The target is ribosomal silencing factor RsfS from Planctomycetota.

Target sequence: MVEKQVMDNKEFAFEAAKIAAGLNCTDVKVVDLRGKSPATEFFVIATSTSARQSRTVADDIDDFAEEAGHARYGRAGYDIGRWILLDYVDVVVHVFDAESRDYYQLESLWGDAKEYAVAE

Starting nanobody, numbered sequentially along the chain: QVQLQESGGGLVQPGGSLRLSCAASGSTISDAYVGWYRQAPGKQREPVAISDYRGLALYAEPVKGRFTISRDNAQNKVYLQMNSLKPEDTAVYYCWLPSFGADGPSWGQGTQVTVSS

Here is the predicted structure of the unmutated complex.
């Protein structure tokens, strides 16, 4: 039987970002928070065009996370779909609609953290 | 319904310190992201600090090293310790809880911070 391995946190973050980009999310980024906060290592940030797209992205990422050995610690905002948060402890995924992303401006809080733009 | 009440603002000289407090009611903050935003006259509201329930704390670049967000989940309160204050820190400061629902974010009423010699 194949033994399940836990995917490296950075690799998981990038694969989650690729899933979002592949489902036509825009402005997809991975943010490296290592050394900036002890609570988590990476954010994945993506913009969707509809609540349905956001939920589909979240579902696909969560399915992948399960296969990658990353259990979901928490989820918020799924039903409304304007800002969905998927918490995998060391990787946290944020899927925003464009209005919410601009409104909250969470990106201004990463300061000098390294950001990686992710394309499909 | 969550209600937020900020306090602790005032007039302070450059280099001084203030501690802002935010009391939340109507819901517990123990499982929520909480934050502080500020708005200077004629400018957009901008985030200053955010804290999650696990202790993640992120700060806007202009305040990093000078401001510290903290929370007291038992008292349902959020704090912002502001040290080494500068005139550019002058703004109304708002306590904030994200809303993942249709109603948008929960804001407090704001507290004025003025840094002037």
């Amino acid at each position: 039987m194949v033994e399940k391995q836990v995917m490296d946190n950075k690799e998981f973050a990038f694969e989650a970002a690729k899933i979002a980009a592949g489902l036509n999310c825009t402005d997809v980024k991975v943010v490296d928070l290592r050394g900036k906060s002890p609570a988590t290592e990476f954010f994945v940030i993506a913009t969707s065009t509809s609540a349905r797209q956001s939920r589909t992205v979240a579902d696909d990422i969560d399915d992948f996370a399960e296969e990658a050995g990353h259990a979901r610690y928490g989820r918020a905002g799924y039903d409304i779909g304007r800002w969905i948060l998927l918490d995998y402890v060391d990787v946290v995924v944020h899927v925003f609609d464009a209005e919410s992303r601009d409104y909250y401006q969470l990106e201004s809080l990463w300061g000098d953290a390294k950001e990686y733009a992710v394309a499909e | 319904q969550v209600q937020l009440q900020e306090s602790g603002g005032g007039l302070v000289q450059p280099g001084g310190s203030l501690r802002l407090s935010c009391a939340a009611s109507g819901s517990t903050i123990s499982d929520a992201y909480v934050g502080w935003y500020r708005q200077a006259p004629g400018k957009q509201r901008e985030p200053v600090a955010i804290s999650d329930y696990r202790g993640l704390a992120l700060y806007a670049e202009p305040v990093k090293g000078r401001f510290t967000i903290s929370r007291d989940n038992a008292q349902n309160k959020v704090y912002l310790q502001m040290n080494s204050l500068k005139p550019e820190d002058t703004a109304v400061y708002y306590c904030w809880l994200p809303s993942f629902g249709a109603d948008g974010p929960s804001w407090g009423q704001g507290t004025q911070v003025t840094v002037s010699s």

All structures and binding outcomes here are computational predictions, and none comes from an assay.

## Design 1

For the variant with F to G at position 100, in CDR3, predicted binding is about unchanged. The ring rests against target A76, G77 and W83, whereas glycine only grazes I80. The pose shifts: binder R54 loses its salt bridge to target D87 and W107 its hydrogen bond to target Y103, while R45 and A57 gain hydrogen bonds. These exchanges may offset one another. The starting sequence remains the incumbent.

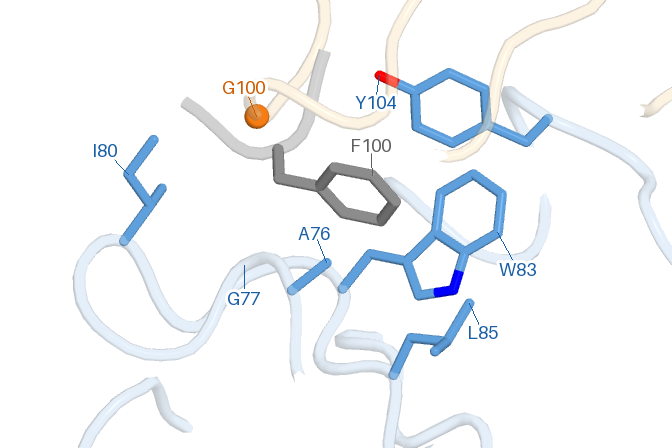
F to G at position 100 near target A76, G77, I80 and W83, with the old side chain gray, the new residue orange and the target blue. Here and below, any dashes link polar atoms that lie close in one sampled model; the text counts only contacts that most of the models share.

## Design 2

Next is Y to F at position 59, in CDR2. Predicted verdict: neutral. Either ring only brushes target L109, so the hydroxyl appears to have little work at the interface. Neighbouring binder L58 loses its contact with L109 at no evident cost. Y59 stays.

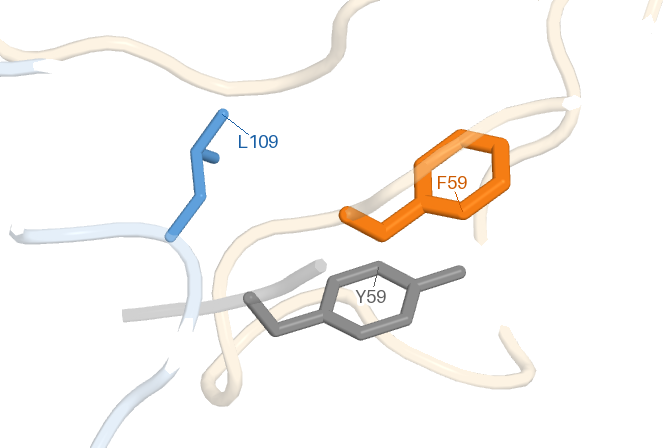
Y to F at position 59, with target L109.

## Design 3

With L to A at position 58, the modelled complex seems just as tightly bound. This CDR2 leucine lies in a hydrophobic patch of target F43, L109 and W110. Alanine keeps only W110, while binder P98 picks up target Y104. The leucine's bulk looks dispensable here, though removing it brings no benefit, and L58 stays.

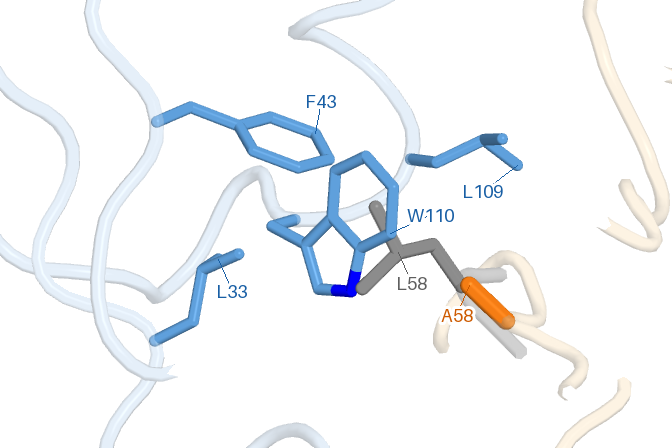
L to A at position 58, with target F43, L109 and W110.

## Design 4

With Y to L at position 53, in CDR2, the binder is predicted to outperform the incumbent. Tyrosine sits against target Y73 and hydrogen-bonds to D87; leucine keeps the Y73 contact and gives up the bond. The contacts alone do not explain the gain, though a smaller nonpolar side chain may fit more easily beside the target's ring. This design becomes the incumbent.

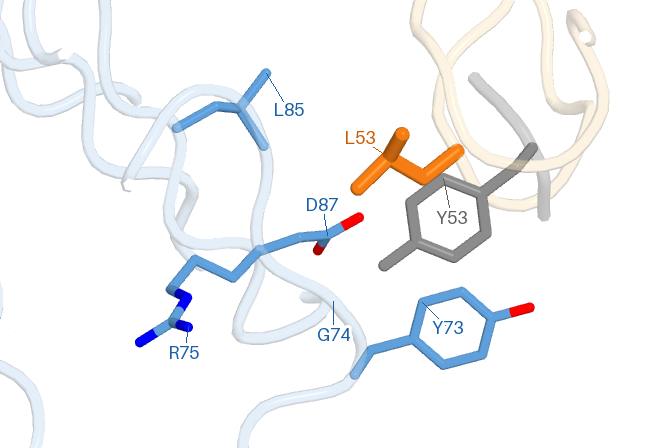
Y to L at position 53 near target Y73 and D87, with the old binder laid onto the new pose.

## Design 5

The predicted annotation for L to F at position 58 is affinity-neutral. Leucine touches target F43 and L109 in the incumbent. Phenylalanine keeps F43 and trades L109 for S37, A39 and T40. Since alanine is also tolerated, this position seems fairly indifferent to the size of its nonpolar side chain. The mutation is not kept.

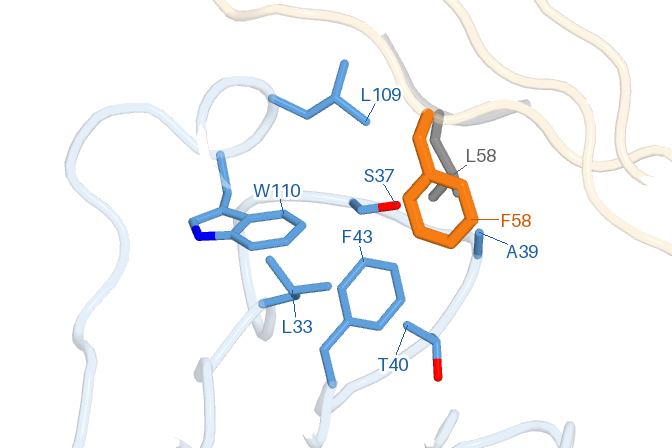
L to F at position 58, with target S37, A39, T40, F43 and L109.

## Design 6

G to E at position 104, in CDR3, leaves the nanobody a stronger binder in the prediction. Glycine is only marginally in touch with target R82, and glutamate has no persistent target contact, so no salt bridge accounts for the gain. Elsewhere, binder F100 gains target L85 and W107 loses its packing against target Y103. Replacing a flexible glycine may settle the loop, but that is conjecture. E104 joins L53 in the incumbent.

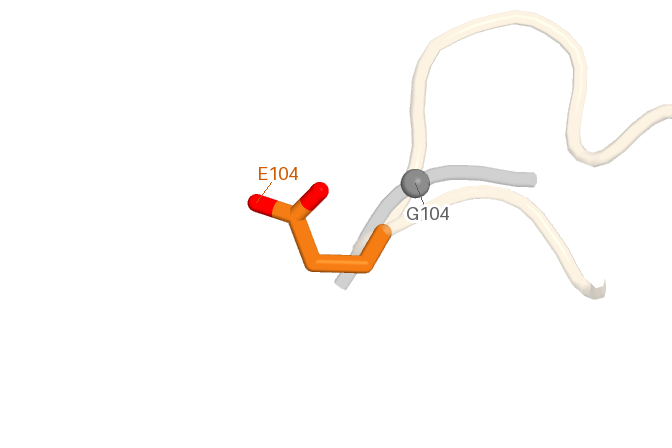
G to E at position 104, with the old binder laid onto the new pose and no target residue close enough to draw.

## Design 7

With A to I at position 57, in CDR2, the interface is predicted to hold no differently. Alanine's backbone hydrogen-bonds to target S37, while isoleucine finds no lasting partner. Binder K64 also loses a bond to the target K36 backbone, but R54 gains one to T40 and L56 meets F43. The contacts seem merely redistributed, and A57 stays.

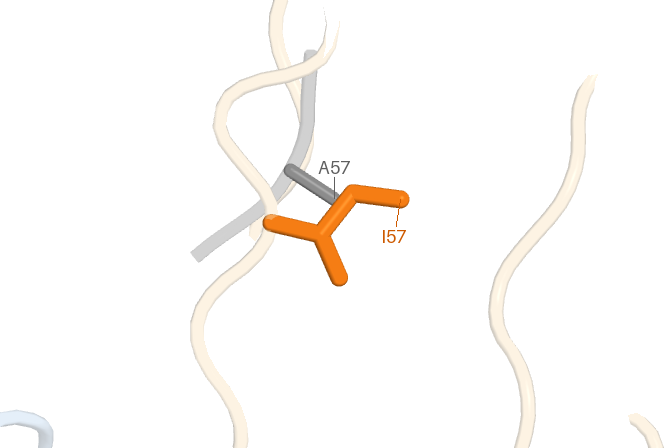
A to I at position 57, with no target residue close enough to draw.

## Design 8

For P to I at position 105, in CDR3, the computed verdict is neutral. Proline lies against target Y103 and Y104, and isoleucine moves to W83, exchanging one aromatic surface for another. Binder Q44 loses target Q105, and R54 loses Y73 and swaps its backbone bond to A39 for simple packing. The incumbent stands.

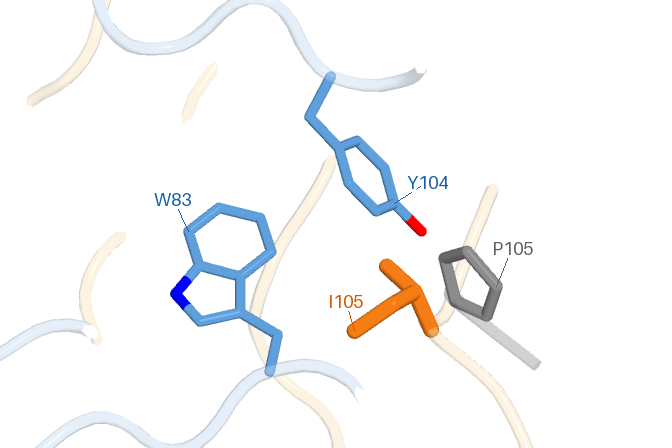
P to I at position 105 near target W83 and Y104, with the old binder laid onto the new pose.

## Design 9

With Y to R at position 33, in CDR1, the modelled complex seems far more loosely bound. Arginine keeps tyrosine's contact with target L85 and even adds a salt bridge to D87, while binder F100 loses G77. The contacts do not show why the loss is so large. Plausibly, partly burying a charge beside L85 and close to binder R54 costs more than the bridge returns, and an aromatic face suits the site better. Y33 stays.

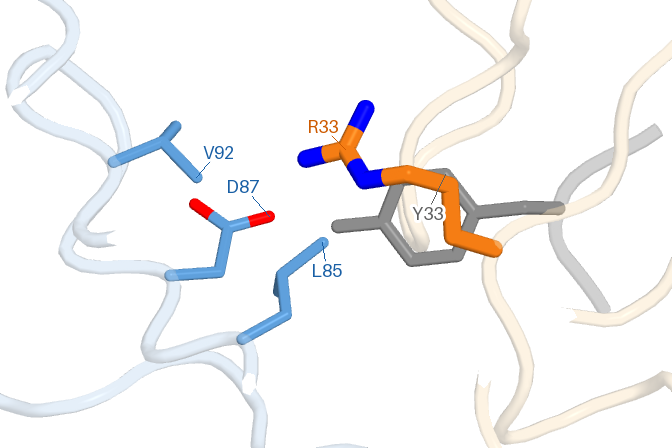
Y to R at position 33, with target L85, D87 and V92.

## Design 10

With R to E at position 54, in CDR2, the binder is predicted to underperform the incumbent by a wide margin. Arginine forms a salt bridge with target D87, hydrogen-bonds to the backbones of A39 and V89, and lies against Y73 and V89. The glutamate variant cannot be placed reliably, so its contacts are unknown. It probably suffers from facing D87 with a like charge and having no side-chain donors for the backbone carbonyls. R54 stays.

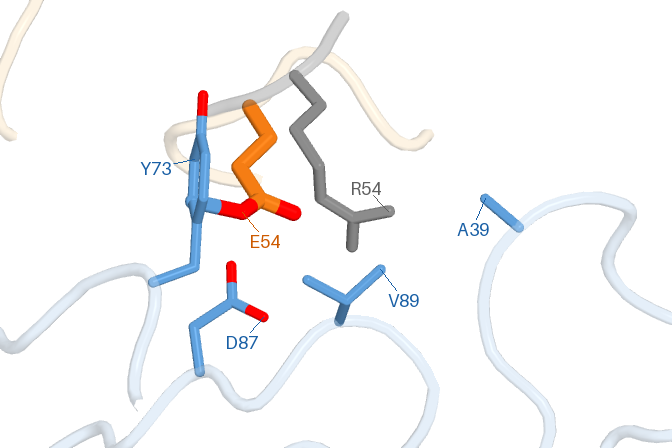
R to E at position 54, with target A39, Y73, D87 and V89.

## Design 11

P to Y at position 98, in CDR3, is annotated as strongly affinity-enhancing in the prediction. Proline touches only target W83. Tyrosine spreads over A76, W83 and L85 and hydrogen-bonds to the backbones of G77 and W83. The pose shifts, with binder Y37 gaining packing against target Y104, R45 replacing Q44 as a partner of Q105, and R54 rearranging its contacts. The ring likely covers a hydrophobic strand surface that proline leaves underused. Y98 is carried forward with L53 and E104.

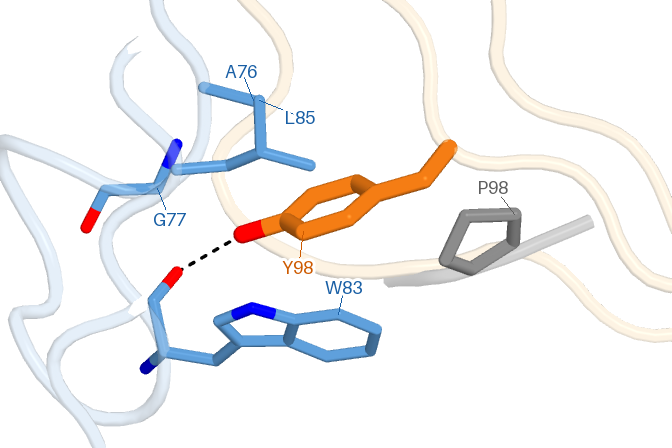
P to Y at position 98, with target A76, G77, W83 and L85.

## Design 12

F to L at position 100 leaves an equally good binder, as modelled. In the new pose, phenylalanine lies along target Y73, G74, R75 and D87, and leucine keeps all but D87. Binder D31 and E104 gain contacts while R54 and L56 lose some. As with glycine earlier, the ring appears replaceable, but the incumbent keeps F100.

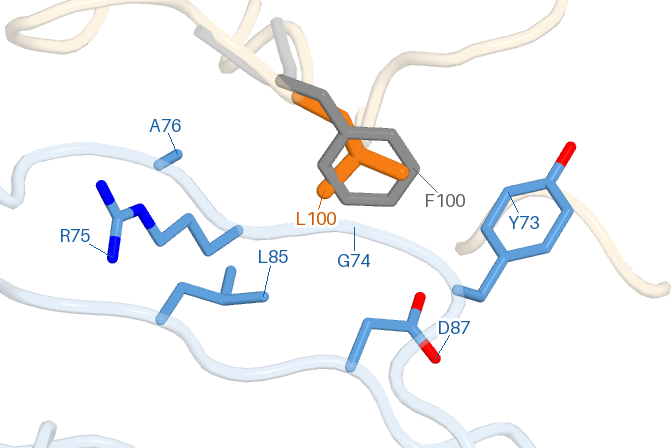
F to L at position 100, with target Y73, G74, R75 and D87.

## Design 13

For the variant with D to E at position 103, in CDR3, the interface is expected to bind about as before. Aspartate touches target I80 and sits near the like charge of D79. The longer glutamate adds packing against G77 and D79 and hydrogen bonds to the backbones of target Y78, D79 and I80, yet remains near that negative charge. The richer set of contacts brings no clear gain, and D103 stays.

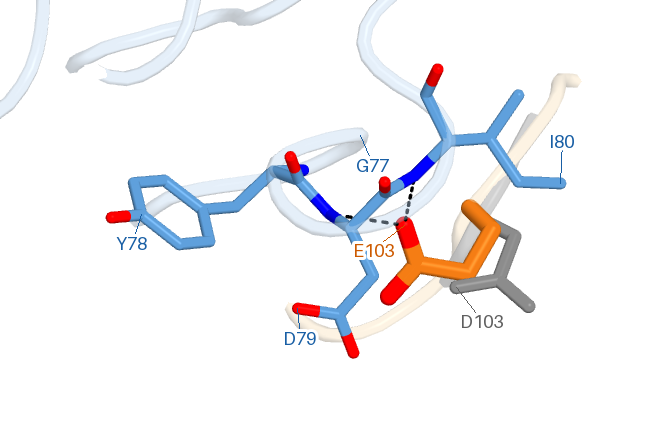
D to E at position 103, with target G77, Y78, D79 and I80.

## Design 14

D to A at position 103 also draws a predicted verdict of neutral. Alanine retains the contact with target I80 and removes the charge near D79. That apparent repulsion therefore seems to cost little, perhaps because water screens it at this loop. The incumbent is unchanged.

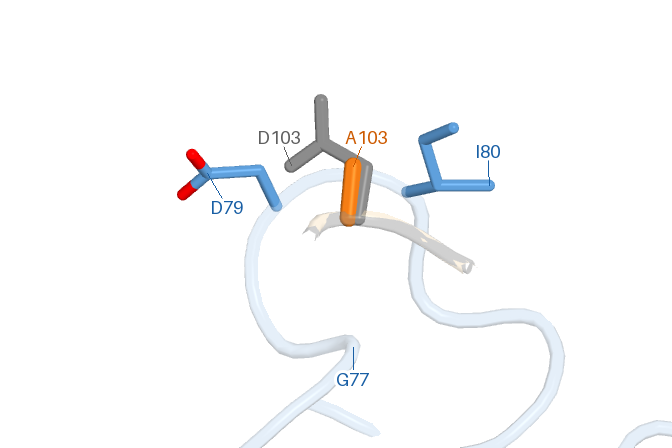
D to A at position 103, with target G77, D79 and I80.

## Design 15

With Y to F at position 98, the predicted complex seems just as tightly bound. Phenylalanine loses the hydrogen bonds to the target G77 and W83 backbones but covers A76, G77, W83 and L85. This suggests that the large gain over proline owes more to the aromatic ring than to the hydroxyl. Y98 is retained.

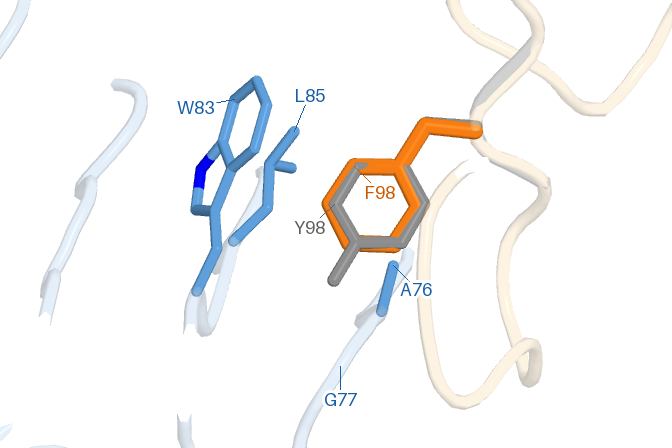
Y to F at position 98, with target A76, G77, W83 and L85.

## Design 16

With P to F at position 105, the binder is computed to underperform the incumbent. Both residues contact target W83 and Y104, but the surroundings change. Binder W96 loses W83, W107 loses target Y103 and R45 loses its backbone bond to Q105, while E104 gains I80. Isoleucine is tolerated here in an earlier pose, so crowding by the larger ring is a likelier cause than a strict need for proline. P105 stays.

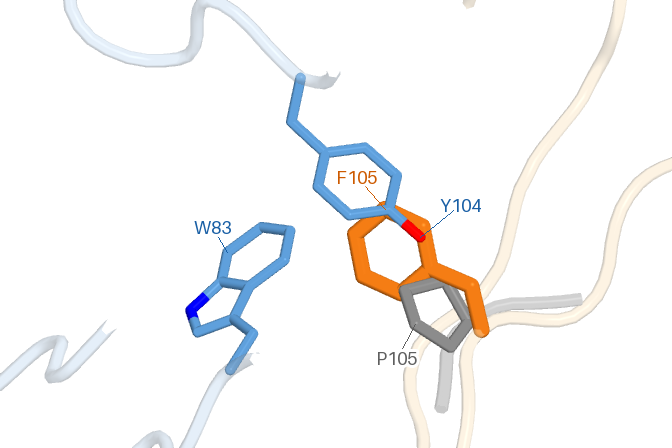
P to F at position 105, with target W83 and Y104.

## Design 17

D to Y at position 103 receives a predicted annotation of affinity-neutral. The ring lies against target D79 and I80, keeping aspartate's I80 contact without its charge. Acidic, small and aromatic side chains all fare alike here, which points to a permissive edge of the interface. The mutation is not kept.

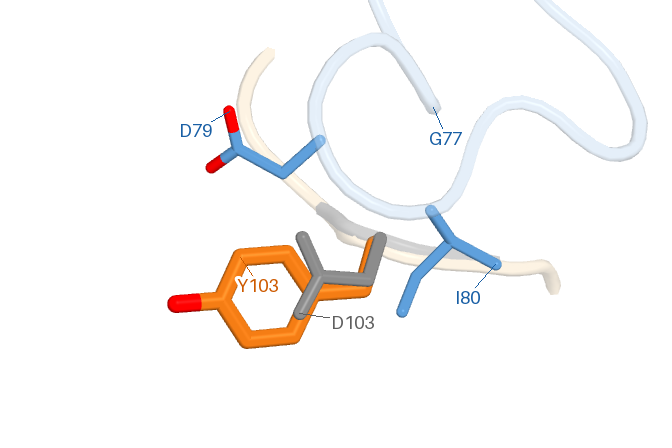
D to Y at position 103, with target G77, D79 and I80.

## Design 18

F to Y at position 100 leaves predicted binding strength about the same. Tyrosine keeps target Y73, G74 and D87, trades R75 for L85, and hydrogen-bonds to D87. Meanwhile binder Y33 loses its own bond to D87, R54 loses T40, and D31 engages Y73. The new hydroxyl may simply displace an existing donor. F100 stays.

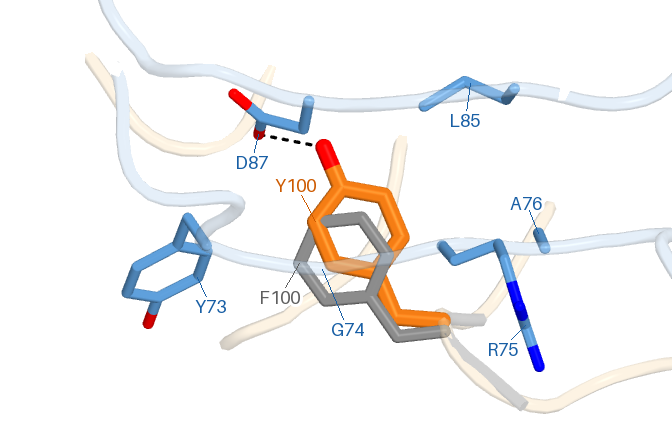
F to Y at position 100, with target Y73, G74, R75, L85 and D87.

## Design 19

For the variant with Y to W at position 33, the modelled interface binds no differently. Tryptophan gives up tyrosine's hydrogen bond to target D87, keeps L85 and reaches F43 and H94. Binder D31 gains a bond to Y73 as R54 loses one to T40. Set beside arginine, this suggests that an uncharged aromatic side chain matters more here than pairing with D87. Y33 stays.

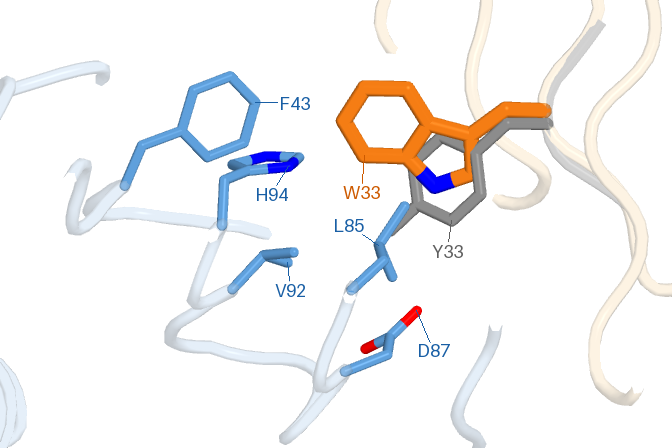
Y to W at position 33, with target F43, L85, D87 and H94.

## What the predictions favor

The best design carries Y to L at position 53, P to Y at position 98 and G to E at position 104. It is predicted to bind far better than the start, with a confidently modelled interface.

Final sequence: QVQLQESGGGLVQPGGSLRLSCAASGSTISDAYVGWYRQAPGKQREPVAISDLRGLALYAEPVKGRFTISRDNAQNKVYLQMNSLKPEDTAVYYCWLYSFGADEPSWGQGTQVTVSS

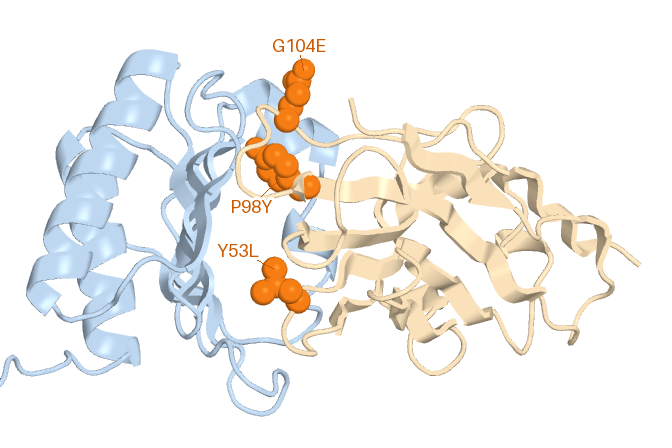
The whole final complex, with the target pale blue, the binder pale orange and the side chains that differ from the start as orange spheres.

The predictions favor aromatic cover for the target's hydrophobic strands: tyrosine or phenylalanine at binder position 98 over A76, W83 and L85, and tyrosine or tryptophan at 33 beside L85. They favor arginine at 54, facing target D87 and V89, and leucine over tyrosine at 53, against Y73. Glutamate is preferred to glycine at 104, for reasons the contacts leave open.

Binder Y37, P47, I50 and W107 rest against the target stretch from Y103 to L109, and W96 against W83, though none is tested by mutation. Positions 57, 58, 59, 100 and 103 accept every substitution tried without clear gain.

The changes to avoid are arginine at 33, glutamate at 54 and phenylalanine at 105. On this target, an added salt bridge or hydrogen bond does not by itself improve predicted binding, and the largest gain comes with a ring laid over nonpolar surface.